# A nanobody against a RelE/StbE-family toxin from Spirochaetota

The target is a type II toxin-antitoxin system mRNA interferase toxin of the RelE/StbE family, and the chain shown may be one domain of it. Target sequence: MTVKKYKINIYPSAEKDLLEIKEYFVNKLKTSPNNLFQKFYDSLDLLEFNPTIHSLVKDTYLNQLGYRMYPIDNFLVFYVIVNDEIQIHRFLYGKRDYLLIL

The binder is a 123-residue nanobody (VHH), numbered sequentially along the chain shown rather than by an antibody scheme. Starting binder sequence: QVQLVESGGGLVQAGGSLRLSCAASESISSFRSIGWFRQAPGPEREFVATIIILVDSTYYRNSVKGRFTISRDNAKNTVYLQMNNMKPEDTAVYYCAAAPRTGIPNEDDYDYWGQGTQVTVSS

Here is the predicted structure of the unmutated complex.
């Protein structure tokens, strides 16, 4: 029996988040975000085969929209599952109020 | 029309090293992703490594992490795959591929493909 593989789709909003994180590490922290990004990409590889491994967001509105989230270091990944596709919507610093920016 | 041309393939003994090159007909910076896939006899084509251009980061298939290094030379419009400590399982045709979008590890997101270069690892 073949294990089902979901397609990962990194949305433009998540790409913008990645760029902002890179600029923060490089310009303000003077260090590389490479380890953070490797962990992020590794987490996507795991999602391909187990898309429901992470919990739905507790907020009622986001929950009804199907948002799931999980941490990578001090950051949160937000995604939804639509058909056979995993849509990565955001990658945000975890202390931000994501209810205001989702 | 984008052209990608691989070179540097060949025969290497297990534990050995080989460096592949991919020459692009356009600037590397015009892509969102550029990297390498491979296809062994029988198995499906599999992801090897990619450069995510927007954030200048690299990503690798787990089985090659620590052994393979992807890099680029923008002045030469060339992407490299340095393959160290090679194993018989690395035997495959290696393809350079590029995409206008971030395409980690999904070959369907890659629009441009080279013709491939054979890499054979003998035991």
């Amino acid at each position: 029996m073949t294990v089902k593989k979901y397609k990962i789709n990194i949305y433009p909003s998540a790409e913008k988040d990645l760029l902002e994180i890179k600029e923060y590490f490089v310009n303000k922290l003077k260090t590389s975000p490479n380890n953070l990004f490797q962990k992020f990409y590794d987490s996507l590889d795991l999602l391909e085969f187990n898309p429901t491994i992470h919990s739905l967001v507790k907020d009622t509105y986001l929950n009804q929209l199907g948002y799931r989230m999980y941490p990578i270091d001090n950051f949160l990944v937000f995604y939804v599952i639509v058909n056979d596709e995993i849509q990565i919507h955001r990658f945000l610093y975890g202390k931000r109020d994501y209810l205001l920016i989702l | 029309q984008v052209q990608l041309v691989e070179s540097g393939g060949g025969l290497v003994q297990a534990g050995g090293s080989l460096r592949l090159s991919c020459a692009a007909s356009e600037s590397i910076s015009s892509f969102r992703s550029i990297g390498w896939f491979r296809q062994a006899p029988g198995p499906e084509r599999e992801f090897v490594a990619t450069i995510i251009i927007l954030v200048d980061s690299t990503y690798y298939r787990n089985s090659v992490k620590g052994r393979f290094t992807i890099s680029r030379d923008n002045a030469k419009n060339t992407v490299y795959l340095q393959m160290n400590n090679m194993k018989p399982e690395d035997t495959a045709v290696y393809y350079c591929a590029a995409a206008p979008r971030t395409g980690i590890p999904n070959e369907d997101d890659y629009d441009y493909w080279g013709q491939g270069t054979q890499v054979t690892v003998s035991s």

Structures and effects on binding alike are computed by a structure prediction model; none has been measured in a laboratory.

The site on the target is built mainly from two helical stretches. One supplies E15, K16, L18, L19 and K22; the other supplies F37, Q38, Y41, D42, L44, D45 and E48. Beside them lie strand residues K7, I8, N9, I10 and E85, and loop residues K5 and Y6. The surface is therefore mixed: greasy patches around L18, L19, F37 and Y41, an acidic edge at D42, D45 and E48, and lysines at both ends.

In the starting model, binder R32 in CDR1 forms a salt bridge with target E15. In CDR2, I52 sits on Y41, L54 on E15, V55 over L18, L19 and F37, and Y59 against Y41 and D42, while the backbone of T58 hydrogen-bonds to Q38. In CDR3, T102 hydrogen-bonds to E15. This design is the first template, and a variant replaces it only if it ranks higher.

1. The first variant carries two CDR2 mutations, L to K at position 54 and Y to W at position 59. Its predicted affinity falls, and the template stays. In the template, L54 rests on target E15 and Y59 lies against Y41 and D42. The model gives no reliable placement for either new side chain, so the contacts cannot show which mutation matters. One possible reason is size: tryptophan is bulkier than tyrosine and may not fit the same space.

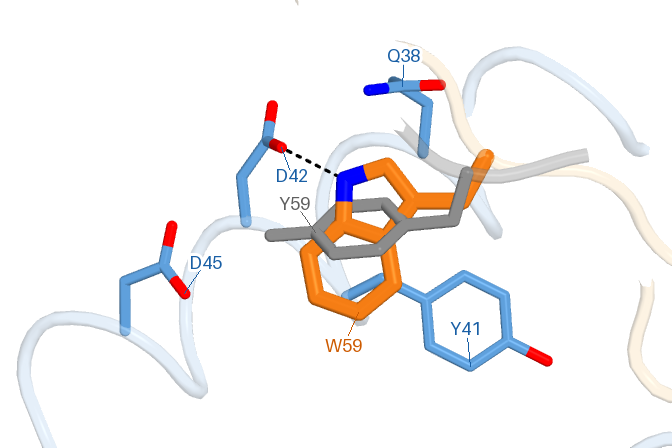
Y59W, with the old side chain in gray, the new one in orange and target residues Q38, Y41, D42 and D45 in blue. Throughout, dashed lines are the polar contacts of just the one model drawn; the text counts only contacts that most of the models share.

2. Next come L to F at position 54 and V to G at position 55, neighbors in CDR2. This variant ranks far lower, so it is set aside. V55 covers target L18, L19 and F37 in the template, while L54 touches E15. The variant's own interface is not modelled with confidence. Glycine has no side chain to cover a greasy patch, which probably contributes, though the phenylalanine beside it cannot be cleared of blame.

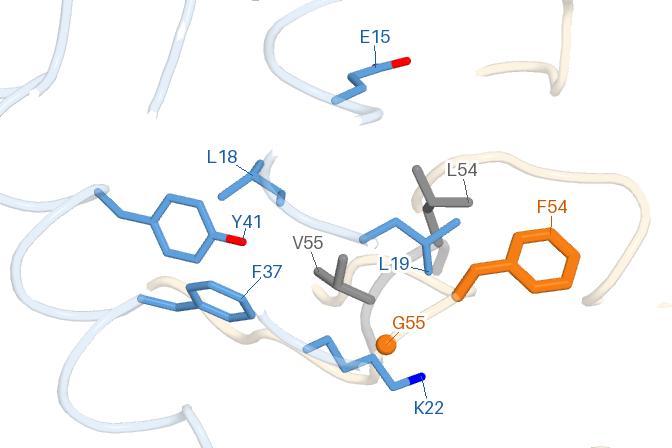
L54F and V55G, laid onto the earlier design's pose, near target residues E15, L18, L19, K22, F37 and Y41.

3. Two CDR3 positions change here: P to A at 105 and D to G at 109. The pair is expected to reduce affinity greatly, and the template is kept. Before the change, P105 only grazes target D45, and D109 has equally slight contact with K7 and I8. Such thin contacts do not explain so large a drop, and the variant's pose is unreliable. Glycine's extra flexibility at 109 may loosen the loop, but that is only a guess.

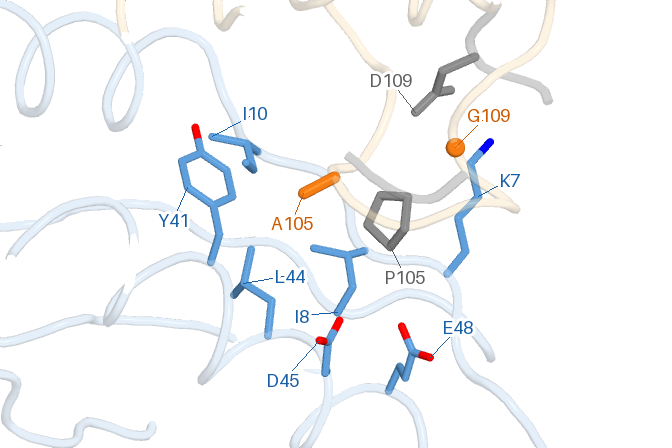
P105A and D109G, near target residues K7, I8, I10, Y41, L44, D45 and E48.

4. This variant combines I to F at position 52, L to Y at 54, P to T at 105 and D to N at 109. Predicted affinity rises, and it becomes the new template. F52 stays on target Y41, now with an aromatic ring. Y54 keeps E15 and adds L19. T105 hydrogen-bonds to D45 and E48, N109 rests on K7, and the backbone of D56 gains a hydrogen bond to K22; V55 gives up L19. Threonine's hydroxyl, which proline lacks, plausibly helps at the acidic edge, but four mutations arrive together and none can claim the gain.

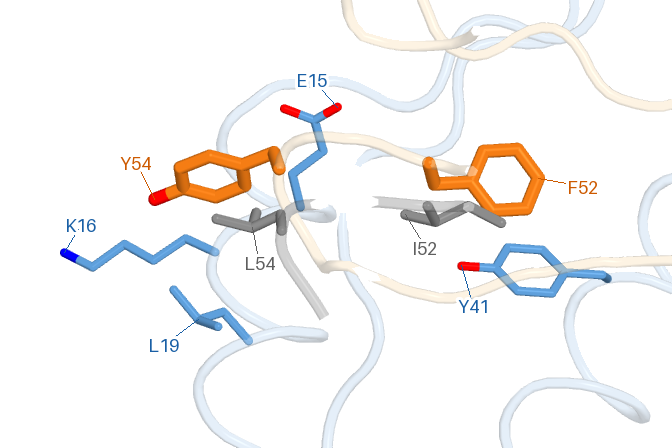
I52F and L54Y, near target residues E15, K16, L19 and Y41.

5. On the new template, F goes to L at position 52 and T to F at position 102. The variant ranks lower and is dropped. L52 still touches target Y41, and F102 spreads over I10, E15 and L18, keeping a hydrogen bond to E15 only through its backbone. V55 regains L19 and Y59 bonds to D45, yet Y54 leaves E15 and the D56 bond to K22 disappears. More greasy contact at 102 does not pay off here, perhaps because the larger ring disturbs its neighbors.

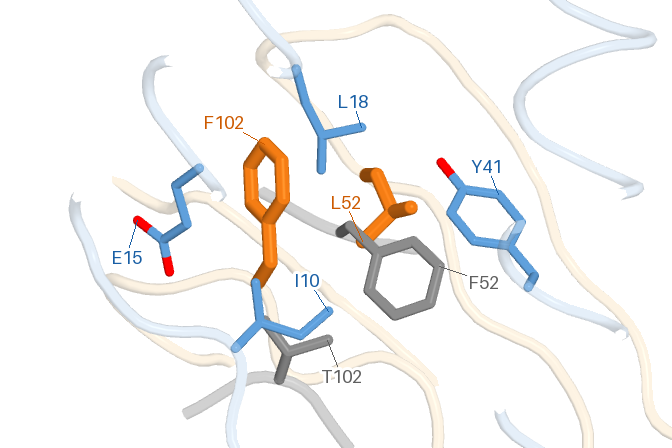
F52L and T102F, near target residues I10, E15, L18 and Y41.

6. Here Y becomes F at position 54 and T becomes S at position 105. Predicted affinity is essentially unchanged, so the template stands. F54 keeps its contact with target E15 but loses L19. S105 still hydrogen-bonds to D45, though no longer to E48, a bond that N106 picks up instead. D108 also gains a salt bridge with K5, while V55 loses F37. Both replacements are conservative: 54 keeps its ring and 105 its hydroxyl, which may be why the pair is tolerated.

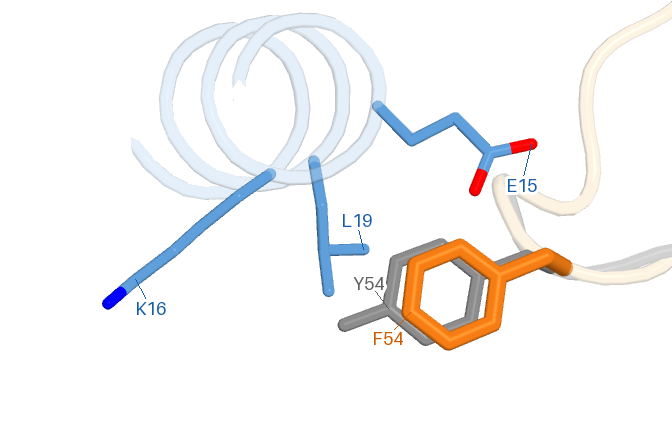
Y54F, near target residues E15, K16 and L19.

7. Both CDR2 rings are replaced in this variant, F to N at position 52 and Y to Q at position 54. It is expected to reduce affinity severely, and the template remains. N52 and Q54 keep only marginal contact, the first with target E15 and Y41, the second with E15. The backbone bond from D56 to K22 is lost, and T105 no longer rests on D45. S57 and I104 do move onto Y41, without rescuing the ranking. Small polar amides probably cannot replace the surface that two aromatic rings cover.

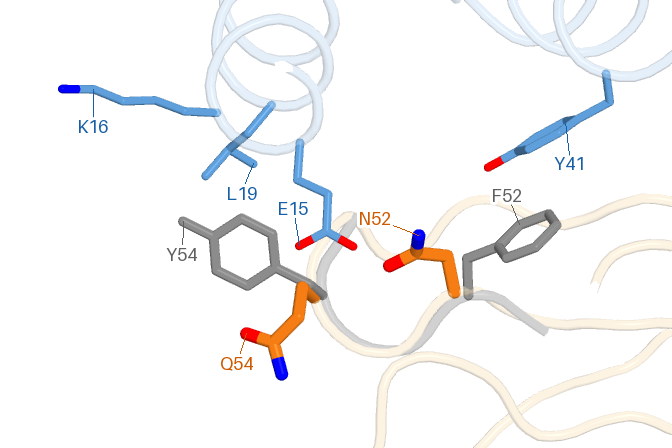
F52N and Y54Q, near target residues E15, K16, L19 and Y41.

8. Four mutations follow: S to N at position 57, T to I at 58, N to D at 106 and N to A at 109. This variant ranks lower than the template, which is retained. N57 keeps the hydrogen bond to target Y41 and adds F37, and position 58 still bonds to Q38 through its backbone. D106 forms a salt bridge with K5 but brings its negative charge close to E48. A109 no longer holds K7, and V55 loses F37. The mixed charge environment around 106 may cancel the benefit of the new salt bridge.

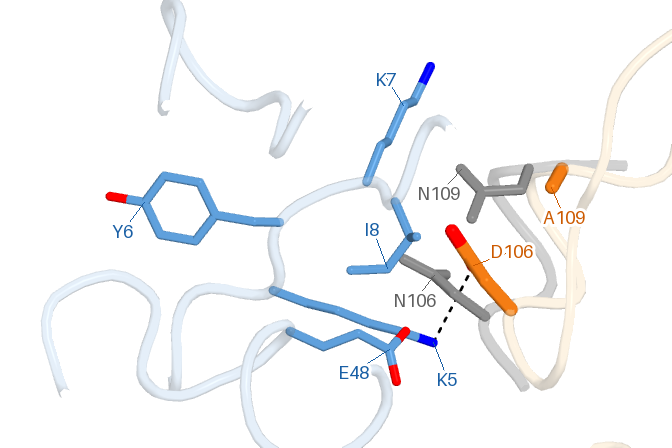
N106D and N109A, near target residues K5, Y6, K7, I8 and E48.

9. CDR2 takes four mutations at once: F to N at position 52, Y to V at 54, D to P at 56 and S to K at 57. Predicted affinity drops steeply, and the variant is not carried forward. The template uses these positions to hold target Y41 with F52, E15 and L19 with Y54, K22 with the D56 backbone, and Y41 again with a hydrogen bond from S57. None of the replacements is placed reliably. Proline restricts the backbone and may disturb the loop, but the four effects cannot be separated.

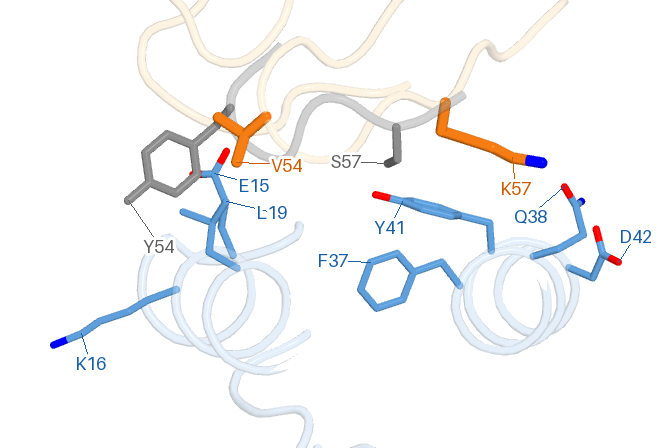
Y54V and S57K, near target residues E15, K16, L19, F37, Q38, Y41 and D42.

10. Now V goes to A at position 55, S to R at 57, I to T at 104 and T to N at 105. The model ranks this variant far lower, leaving the template in place. V55 sits on target L18 and F37 and bonds to K22 through its backbone; S57 bonds to Y41, I104 rests on L44, and T105 serves D45 and E48. The new contacts cannot be read with confidence. Trimming the greasy side chain at 55 and making 104 more polar could together weaken the hydrophobic contact.

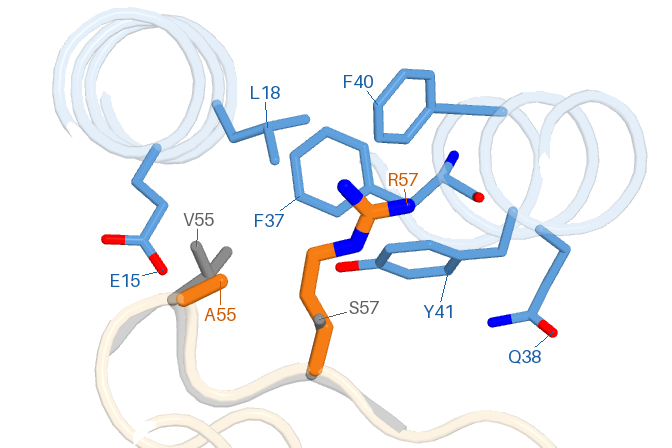
V55A and S57R, laid onto the earlier design's pose, near target residues E15, L18, F37, Q38, F40 and Y41.

11. V to A at position 55 returns, joined by I to M at 104, T to D at 105 and D to N at 108. Again a large loss of affinity is predicted, and the template holds. V55, I104 and T105 have the roles just described, and D108 has only slight contact with target K7. No dependable pose is available for the variant. The aspartate at 105 would face D45 and E48, so repulsion between like charges is a reasonable suspicion, though not one this combination can prove.

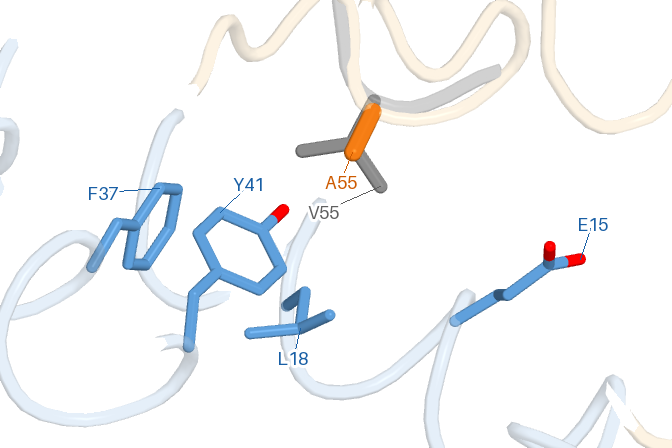
V55A, laid onto the earlier design's pose, near target residues E15, L18, F37 and Y41.

12. This variant joins F to L at position 52, V to T at 55, Y to F at 59 and D to R at 108. It ranks far below the template and is rejected. In the template Y59 lies on target Y41 and D42 and also hydrogen-bonds to D42; F52 sits on Y41 and V55 on L18 and F37. Phenylalanine at 59 keeps the ring but lacks the hydroxyl, so a lost polar contact with D42 may contribute. With four mutations and no trustworthy pose, the share of each stays unknown.

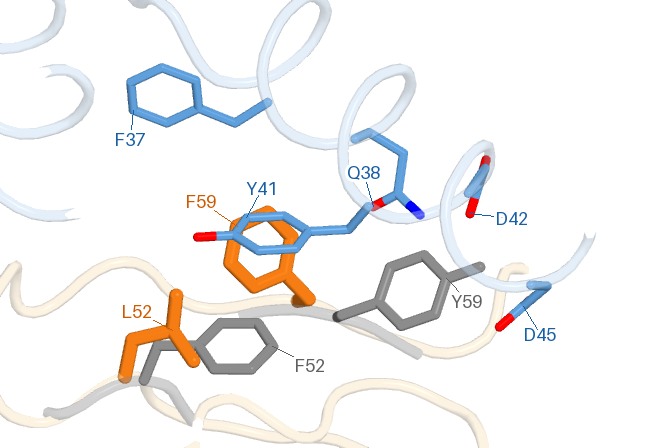
F52L and Y59F, near target residues F37, Q38, Y41, D42 and D45.

13. Two mutations are made here, Y to N at position 59 and D to W at position 108. Predicted affinity falls sharply, and the template survives. Y59 gives up its place on target Y41 and D42 to a smaller side chain with no ring, while D108, which barely meets K7, becomes a large aromatic. The model does not resolve either replacement. Losing the tyrosine ring is the likelier cause given how much more contact it makes, but tryptophan's bulk could also do harm.

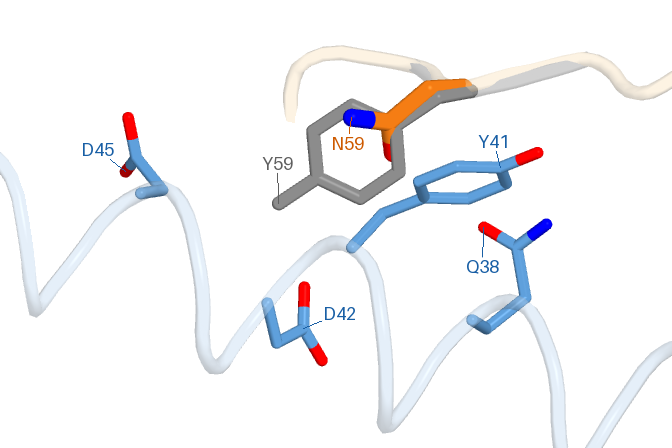
Y59N, laid onto the earlier design's pose, near target residues Q38, Y41, D42 and D45.

14. In CDR3, P becomes E at position 100 and I becomes L at position 104. Predicted affinity rises, and this variant becomes the template. Position 100 has no steady contact with the target before or after. L104 keeps target L44 and extends to Y41 and D45. Elsewhere, R32 bonds to the backbone of I10, R101 forms a salt bridge with E85, and T102 reaches I8. The wider contact of L104 may be part of the reason, though the two mutations are not tested apart.

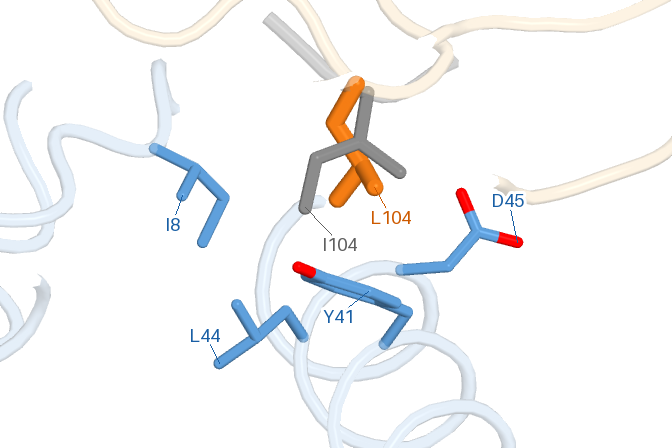
I104L, near target residues I8, Y41, L44 and D45.

15. Four mutations are added to that template: F to L at position 52, Y to R at 54, T to P at 105 and N to D at 109. The combination is expected to reduce affinity strongly, and it goes no further. L52 remains on target Y41 and R54 on E15, but R54 loses L19. P105 still touches D45 without the hydrogen bonds to D45 and E48. D109 leaves K7 and places a negative charge near E48, while R101 comes close to K7, also like-charged. Poorly matched charges and lost hydrogen bonds offer a plausible explanation.

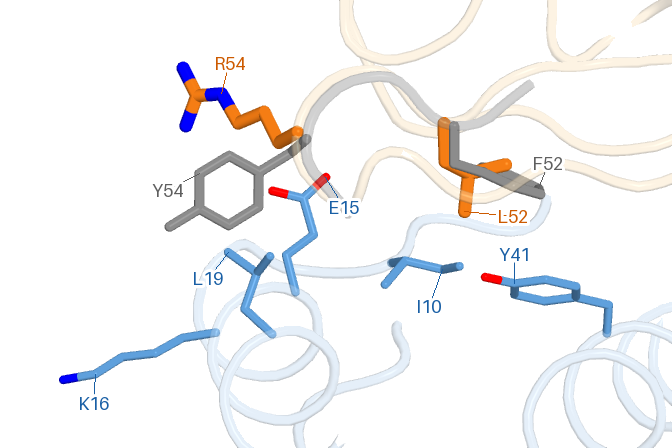
F52L and Y54R, near target residues I10, E15, K16, L19 and Y41.

16. A to G at position 99 and R to K at position 101 make up this variant. It ranks higher and becomes the template. Position 99 makes no steady contact either way. K101 trades the salt bridge with target E85 for a place against N9. T102 drops I8 and N9 but hydrogen-bonds to E15 and pairs backbone to backbone with I10, and V55 adds E15; R32 loses the I10 backbone. The new bonds at T102 may outweigh the lost salt bridge, but which mutation brings them is unclear.

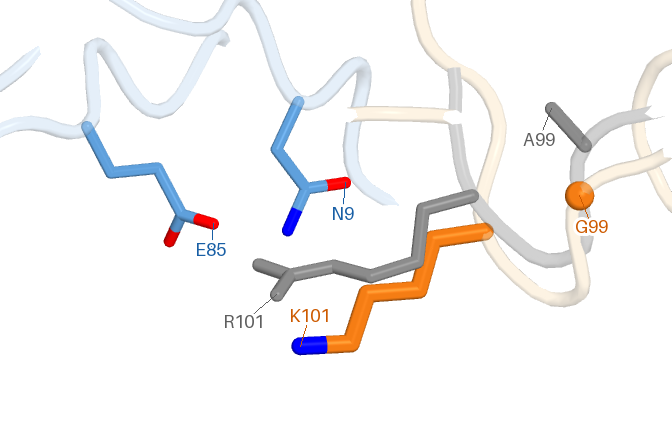
A99G and R101K, near target residues N9 and E85.

17. CDR2 is revisited with S to M at position 57 and T to Q at position 58. Predicted affinity barely moves, so the template is kept. M57 loses the hydrogen bond to target Y41 but lies across N34, F37 and Y41. Q58 keeps the bond to Q38, which comes from its backbone and so does not depend on the side chain. At 57, greasy contact seems to offset the lost polar one.

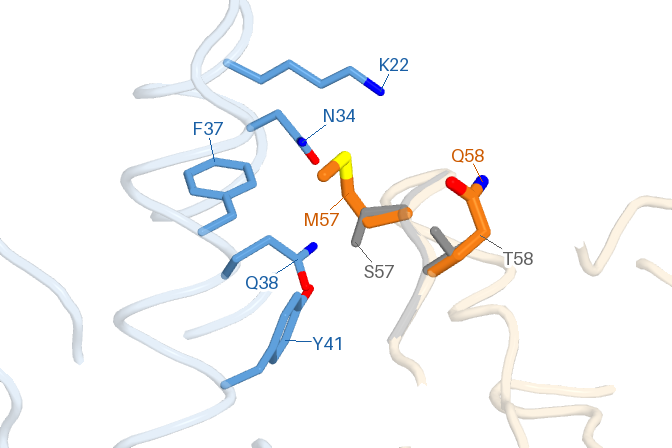
S57M and T58Q, near target residues K22, N34, F37, Q38 and Y41.

18. The next pair is Y to V at position 54 and N to S at position 106. It ranks level with the template, which therefore stays. V54 still rests on target E15 and L19 despite having no ring. S106 keeps K7 but loses the side-chain hydrogen bonds to the backbones of K5 and Y6, and D108 moves off K7. Valine's hydrophobic character may be enough at 54, and the bonds lost at 106 seem to cost little in this setting.

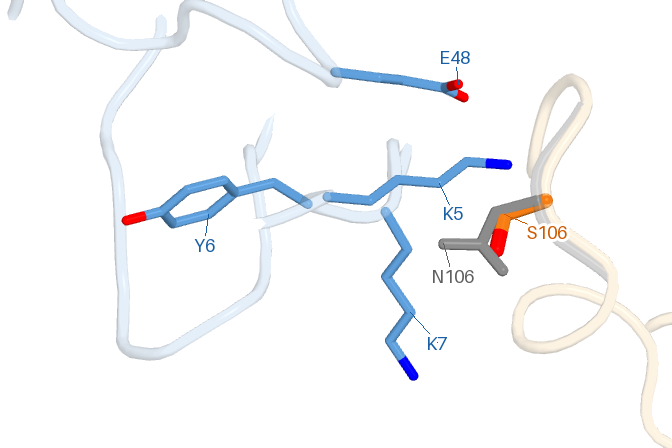
N106S, near target residues K5, Y6, K7 and E48.

19. Y to F at position 54 is paired with Y to G at position 59. Predicted affinity falls heavily, and the template is unchanged. F54 keeps target E15 and L19, whereas G59 has only a trace of contact with Y41 and none of the former hold on D42. V55 loses E15, the backbone pairing of T102 with I10 breaks, and L104 leaves I8; new bonds from N106 to the I8 backbone and D108 to K7 do not compensate. Because Y54F is tolerated in an earlier pair, removing the side chain at 59 is the likelier cause.

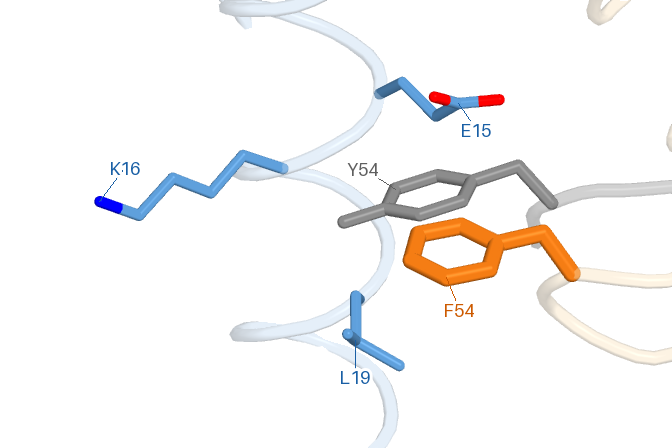
Y54F, near target residues E15, K16 and L19.

The best design overall is the variant carrying A99G and R101K on top of the earlier accepted mutations. Its predicted affinity is far higher than that of the starting binder. Final binder sequence: QVQLVESGGGLVQAGGSLRLSCAASESISSFRSIGWFRQAPGPEREFVATIFIYVDSTYYRNSVKGRFTISRDNAKNTVYLQMNNMKPEDTAVYYCAAGEKTGLTNEDNYDYWGQGTQVTVSS

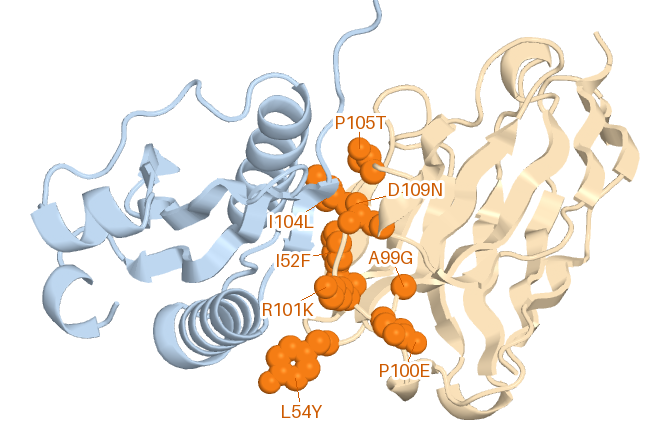
The whole final complex, with the target in pale blue, the binder in pale orange and the side chains that differ from the start as orange spheres.

**What this target wants from a binder.** The predictions favor a CDR2 that covers the two helices with hydrophobic and aromatic side chains. Position 52 does best with phenylalanine on target Y41; leucine and asparagine appear only in losing combinations. Position 54 needs a hydrophobic side chain over E15 and L19, with tyrosine, phenylalanine and valine all workable in some pairing, while lysine, glutamine and arginine occur only in variants that rank lower. Valine at 55 and tyrosine at 59 look hardest to replace: every substitution tried at either accompanies a predicted loss, though none is tested alone. Position 57 accepts serine or methionine, and 58 contributes mainly through its backbone.

In CDR3, the predictions favor threonine at 102, bonding to E15 and I10, and leucine at 104, spanning I8, Y41, L44 and D45. Position 105 wants a small hydroxyl side chain facing D45 and E48, and asparagine suits 109, near K7 and the I8 backbone. Lysine at 101 belongs to the best design, although its separate effect is unknown. What to avoid, as far as these combinations can show, is extra negative charge beside D45 and E48, small polar replacements for the CDR2 rings, and loss of the side chain at 55 or 59.